Mutations in a minibinder against a Sphingobacterium DUF6706 family protein

Target, the DUF6706 family protein: MIIREALKAKVSIPAKQNTIDLILTENGLVPENEYNPADETARRNMDLSQAGLILWICTNPKSVKELDYQITQQDITDLLNLRAGILRRWGVNDEFADEGPTIEIISELW

Starting binder, 93 residues: SKKERQERLKNELKRMVREALEKYPDKEKEIQSFVKLLVFFGKYILRNIKDKKERRKRIKDNAEFLKEILKQAGLTDLFPIVDVFEKGLFELN

The predicted pose of the binder on its target:
Amino acid sequence: MIIREALKAKVSIPAKQNTIDLILTENGLVPENEYNPADETARRNMDLSQAGLILWICTNPKSVKELDYQITQQDITDLLNLRAGILRRWGVNDEFADEGPTIEIISELW
Amino acid sequence: SKKERQERLKNELKRMVREALEKYPDKEKEIQSFVKLLVFFGKYILRNIKDKKERRKRIKDNAEFLKEILKQAGLTDLFPIVDVFEKGLFELN
Repeated sequence: MIIREALKAKVSIPAKQNTIDLILTENGLVPENEYNPADETARRNMDLSQAGLILWICTNPKSVKELDYQITQQDITDLLNLRAGILRRWGVNDEFADEGPTIEIISELW
Repeated sequence: SKKERQERLKNELKRMVREALEKYPDKEKEIQSFVKLLVFFGKYILRNIKDKKERRKRIKDNAEFLKEILKQAGLTDLFPIVDVFEKGLFELN
């Protein structure tokens, strides 16, 4: 299975191929190459690509709607929890995983 | 100054959320989730979108989505929170 199709199989929500390919490339993967899950570096880069695509989907609900998928608030919650788990697996800092009292997290804006 | 206006808007957001939690004690979970999403959108846009035209588009699109979330929860009188959020983001752009 080529790397592009492997990422698409990991995320059921549609995204444009250019977006998928850009995210893969930013994470050091060539979309047309064969995916080798036995290679730890390839697994890490694929997992981080999945985390990146999740982030893109969660911040672009209108673009996802144009591909005939209505993303819900529960979808975003579930996807960001999945992303947090992926980042924790590889010891990568989750800059969006703030857990504070509701009022205090507003201080993190601008 | 721009920084002073932005701090006033941030304090306005905090006040409006406090009032919302007091007005709707039975919807505390929904308001908390909405605020977390709002902050997530703001942080993402400011940190990851450098093109000013794209930032403006994403601010508008995400504000629209936030209002839809409020509408589905029966919280349309909280739309001014989204308007203040949007205004604050535009002033950084």

The site had two parts. Binder helices 1, 2 and 4 surrounded the target's C-terminal stretch, including hydrophobic I103, I105, I106, L109 and W110, while helices 2 and 3 covered a surface formed by target L55, T59, P61, Q73, I76, L80 and F96. All structures and outcomes here were computed, not measured in a laboratory. Each variant was built on the working design, the best binder up to that point.

For the binder carrying L9M/K43Y/F65K, predicted association was strongly disfavored relative to the start. K43 had formed a salt bridge with target E108, and F65 had rested against target P61, I71 and I76. No reliable bound structure emerged, but placing a charge on that nonpolar patch was plausibly costly.

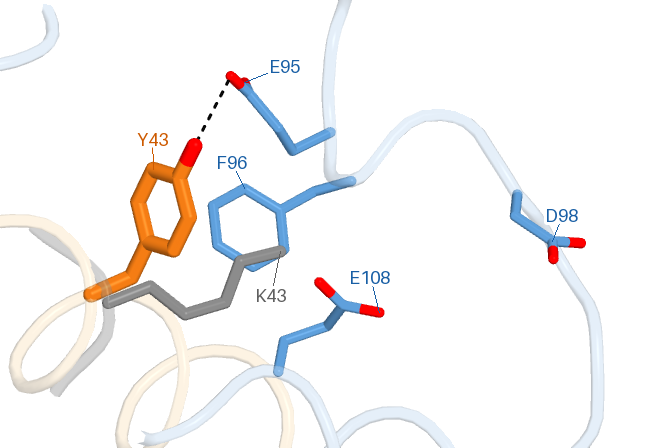
K43Y near target E95, F96, D98 and E108, with the old side chain gray, the new one orange and target residues blue. Here and below, any dashes link polar atoms that lie close in one sampled model; the discussion ignores those that don't recur across predictions.

Q6L/K36R/L37I was a predicted gain for binding and became the working design. In helix 2, R36 exchanged contact with target I105 for a hydrogen bond to target N81, and I37 reached target Q73 as well as I76. L6 kept the existing contacts with target W110. The new helix 2 interactions may have helped, although no mutation was tested alone.

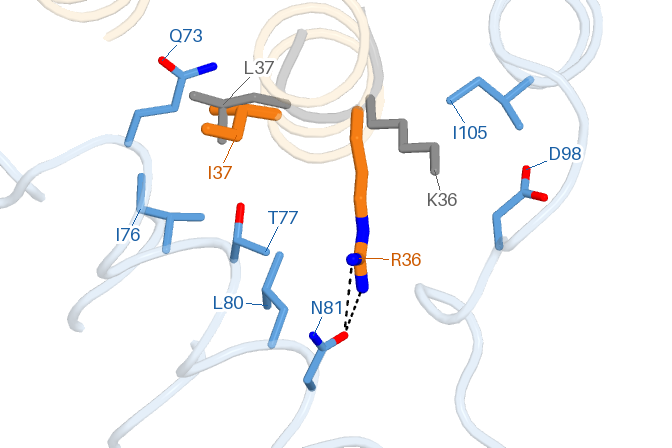
K36R and L37I with target Q73, I76, N81 and I105.

The K10L/S33D/L89Q/L92F variant's estimated affinity was close to that of the working design, which was retained. L10 traded hydrogen bonds to the target's C-terminal backbone for nonpolar contacts, and D33 lost bonds to target Q73 and T77. Q89 gained a bond to target W110, which F92 still touched, so the changes may have offset one another.

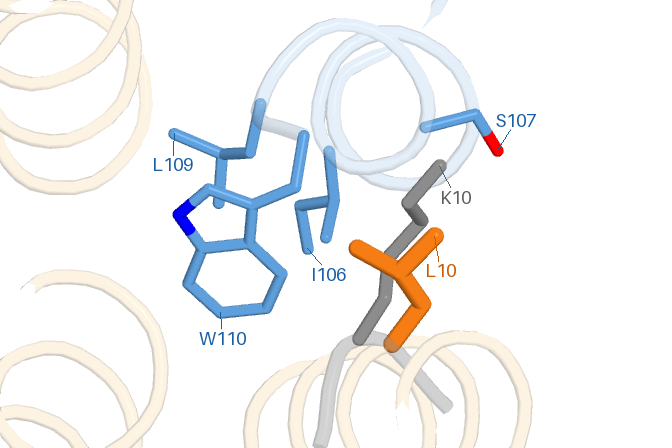
K10L with target I106, S107, L109 and W110.

With K14M/R18M/R47K/N62E, modelled association was on par with the working design, and the mutations were dropped. Both helix 1 methionines lay against target I103, and K47 paired with target E95. Lost hydrogen bonds to target S107 and N60 perhaps cancelled these additions.

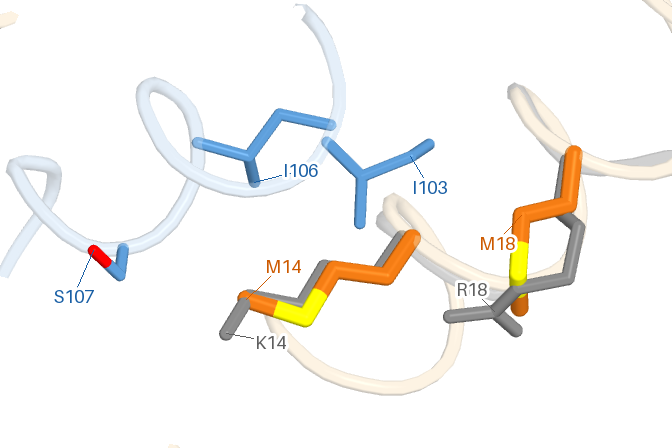
K14M and R18M with target I103, I106 and S107.

L13R/E30R/F34A/V39Y was a large predicted loss for binding. L13 had contacted target I106 and W110, and V39 target I105, I106 and L109. The variant could not be placed with confidence; charge and bulk in this hydrophobic region were possible causes.

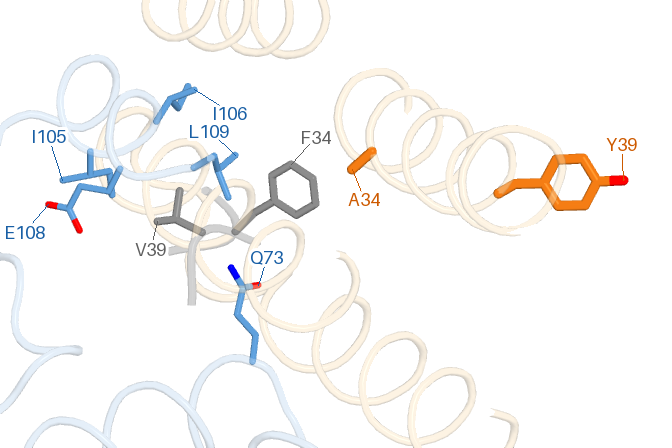
V39Y and F34A, laid onto the working design's pose, with target Q73, I105, I106 and L109.

Affinity of the L13A/F40W/N62K/L92I variant was estimated to be far below that of the working design. A13 lost target W110 and hardly reached I106, while the larger W40 met the same target residues as phenylalanine had. A cavity at 13 or crowding at 40 may have outweighed a new bond from binder K62 to the target T59 backbone.

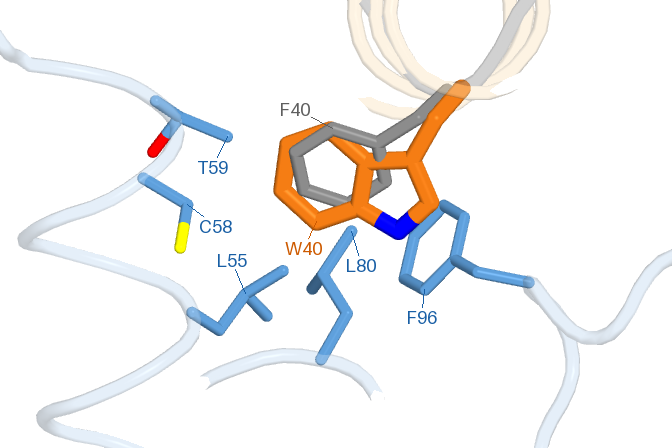
F40W with target L55, C58, T59, L80 and F96.

For L6F/K10Y/N48F/N62H, computed association matched that of the working design, which stayed unchanged. F6 and Y10 gave up hydrogen bonds to the target's C-terminal residues. In possible compensation, F48 settled against target E95 and F96, and H62 bonded to the target T59 backbone.

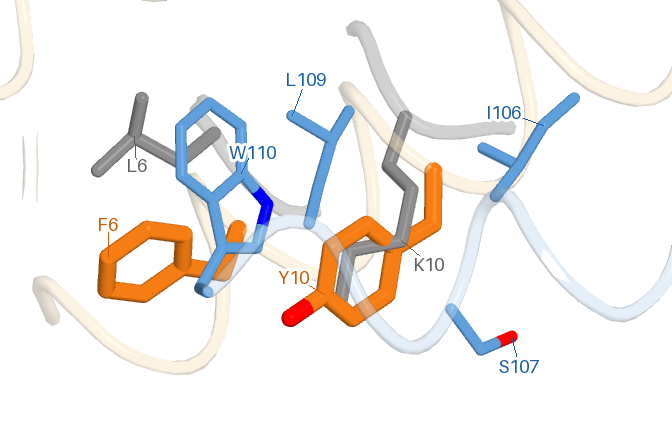
K10Y and L6F with target I106, S107, L109 and W110.

K2R/K14I/F40V/K50R was a modelled gain for binding and was carried forward. I14 kept nonpolar contact with target I103 and I106 but lost the bond to S107, and V40 only grazed the surface that F40 had covered. Nearby, binder R36 gained contact with target L80 and a bond to the target A97 backbone, suggesting that the smaller valine made room for it. Neither R2 nor R50 made steady contact, and individual contributions remained unresolved.

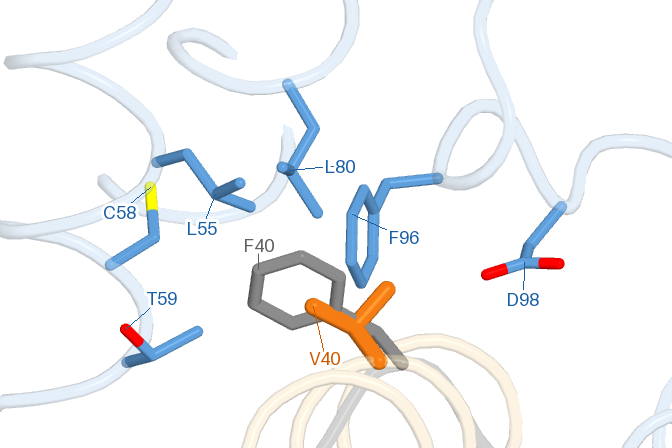
F40V with target L55, T59, L80, F96 and D98.

The I14L/F41Y/R47Y/I69T variant had lower estimated affinity than the new working design. L14 and T69 kept their partners, and Y41 added a bond to the target C58 backbone. However, Y47 removed a salt bridge with target E95, and binder R36 lost its backbone bond, which together may have loosened the hold on this acidic loop.

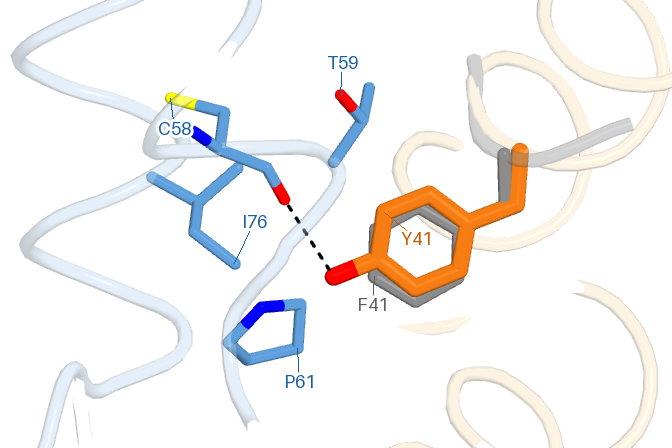
F41Y with target C58, T59, P61 and I76.

Predicted association was disfavored for S33D/L38Q/R58Y/D61E relative to the working design. D33 lost hydrogen bonds to target Q73 and T77, Y58 lost one to the target T59 backbone, and E61 preserved the salt bridge with target K62. Since an earlier variant had tolerated S33D, the loss at 58 or a polar residue at 38 may have mattered more.

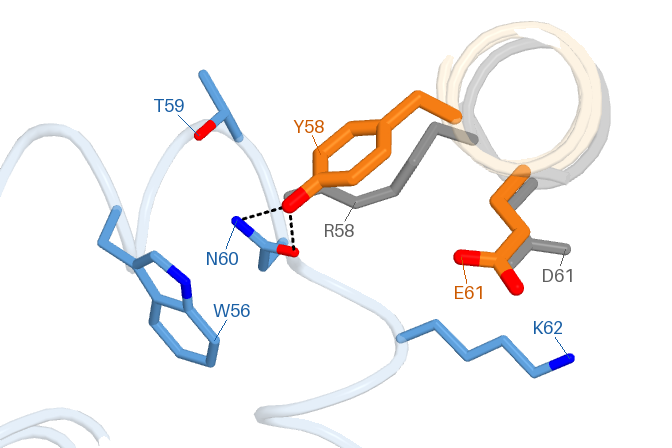
R58Y and D61E with target W56, T59, N60 and K62.

K10W/V39Y/Y44V/L92F was a computed loss for binding. V44 kept target T59 but no longer reached L55 or F96. Y39 added target I106, yet binder V17 and V35 lost contacts along that stretch, suggesting that the ring displaced its neighbors. W10 and F92 both still touched target W110.

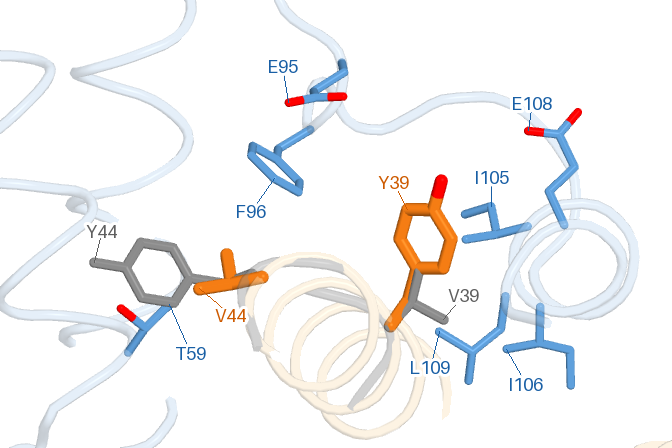
V39Y and Y44V with target T59, F96, I105, I106 and L109.

The L6F/L9I/K10A/Y44H variant's affinity was estimated to be lower than the working design's. I9 gained contact with target W110, but F6 and A10 lost their hydrogen bonds to it. The smaller, more polar H44 lost target L55, as V44 had, consistent with a need for tyrosine's reach.

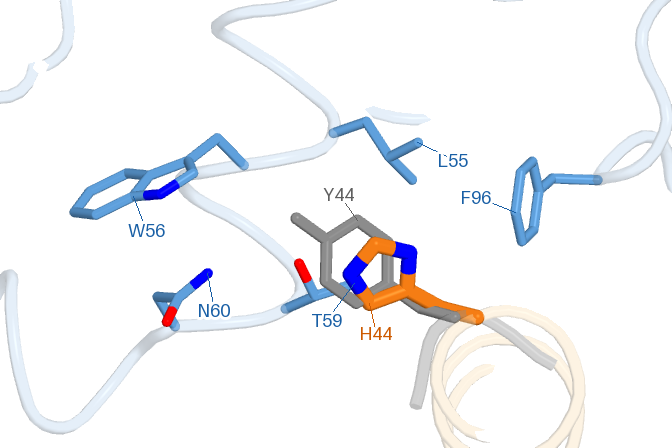
Y44H with target L55, T59 and F96.

With S33Q/F85M/L92A, modelled association was level with the working design, which was kept. Q33 touched target Q73 and T77 without bonding to them, and M85 and A92 largely withdrew from target L109 and W110. These helix 4 contacts and the serine's bonds therefore appeared dispensable.

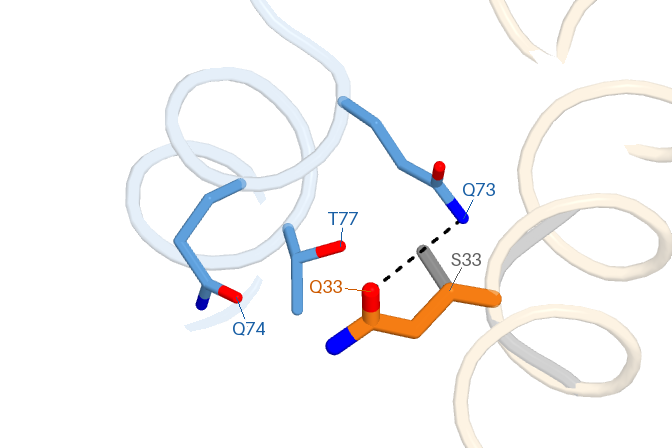
S33Q with target Q73, Q74 and T77.

L13V/V39A/K43Y was a predicted loss for binding. V13 fell away from target I106 and W110, and A39 lost target L109 while gaining other contacts nearby. Y43 lay against target F96 but could not replace lysine's salt bridges with target D98 and E108. Both reduced hydrophobic bulk and lost charge pairing probably contributed.

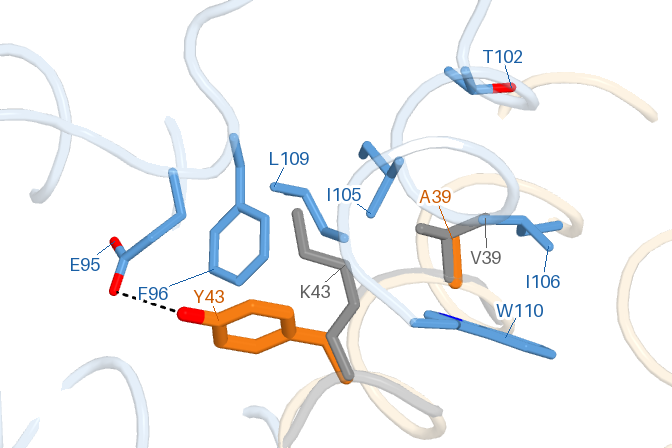
K43Y and V39A with target E95, F96, I105, I106 and L109.

Estimated affinity for F34M/V40T/F65L/I69L was far lower than that of the working design. L65 no longer reached target I76, T40 brought a hydroxyl group near target F96, and L69 added target T72. Incomplete coverage at 65 was a candidate explanation, as the F65K-containing variant had also fared very poorly.

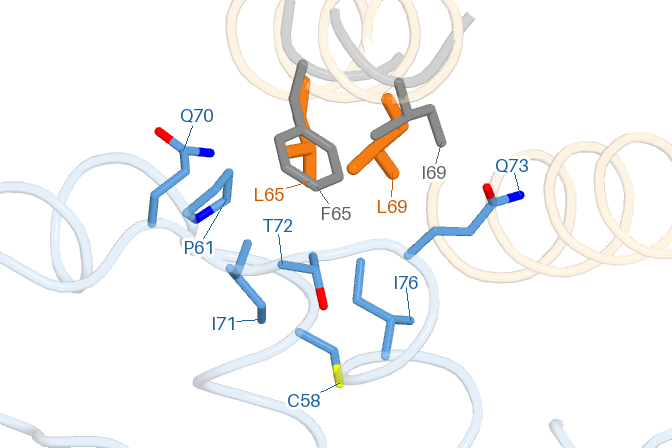
F65L and I69L with target P61, I71, T72, Q73 and I76.

For K10S/F41L/L46F, computed association was disfavored relative to the working design. S10 lost the bond to the target W110 backbone, L41 lost target P61, and F46 made no lasting contact. The shorter side chains may have loosened the interface, as binder K43 also lost its pairing with target D98.

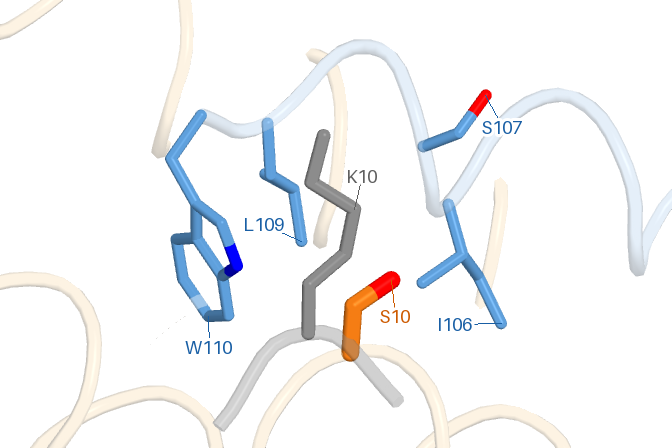
K10S with target I106, S107, L109 and W110.

I37H/L46N/L92V was a large modelled loss for binding. H37 kept target I76 but lost Q73, V92 still touched target W110, and binder K10 and L13 lost C-terminal contacts. These changes did not fully explain the size of the effect. N46, which had no steady target contact, may have disturbed the binder's own packing.

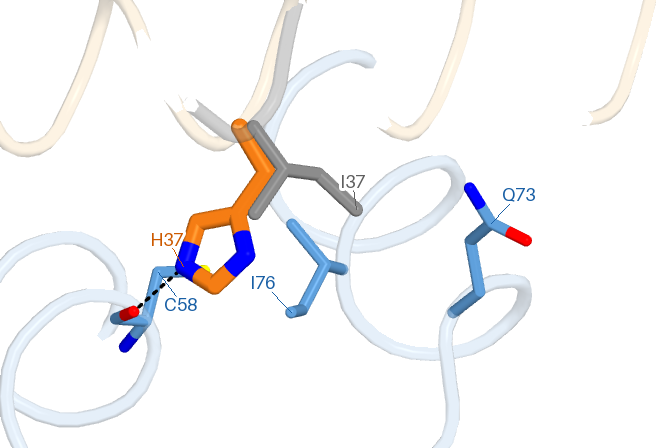
I37H with target C58, Q73 and I76.

The best design overall combined Q6L/K36R/L37I with K2R/K14I/F40V/K50R. Its interface was confidently modelled, and it was predicted to bind far better than the start.

Final binder: SRKERLERLKNELIRMVREALEKYPDKEKEIQSFVRILVVFGKYILRNIRDKKERRKRIKDNAEFLKEILKQAGLTDLFPIVDVFEKGLFELN

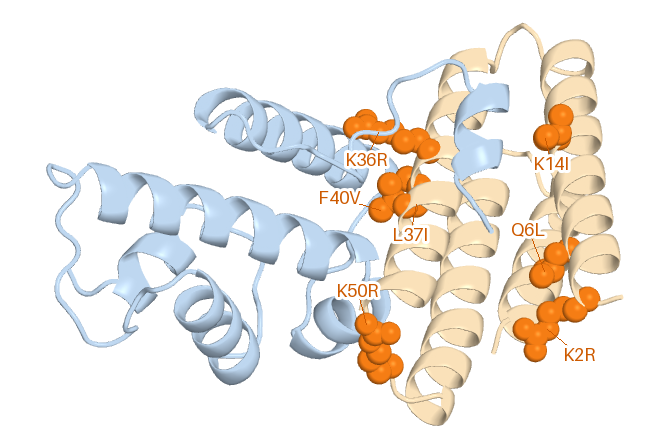
The final complex, with the target pale blue, the binder pale orange and side chains that differ from the start as orange spheres.

Because mutations came in groups, the preferences at single positions remained inferences. The predictions favored an aliphatic lining for the target's C-terminal stretch, supplied by binder L13 and V39 alongside I14 and V17. On the surface around target L55, T59, P61 and I76, they favored aromatic binder residues F41, Y44 and F65, with I37 and a small nonpolar residue at 40. Long basic side chains at binder positions 36, 43 and 47 suited the target's acidic E95, D98, E99 and E108. The predictions argued against shrinking or charging L13, resizing V39, removing the charge at 43, replacing those three aromatics, or putting polar residues at 37 and 46.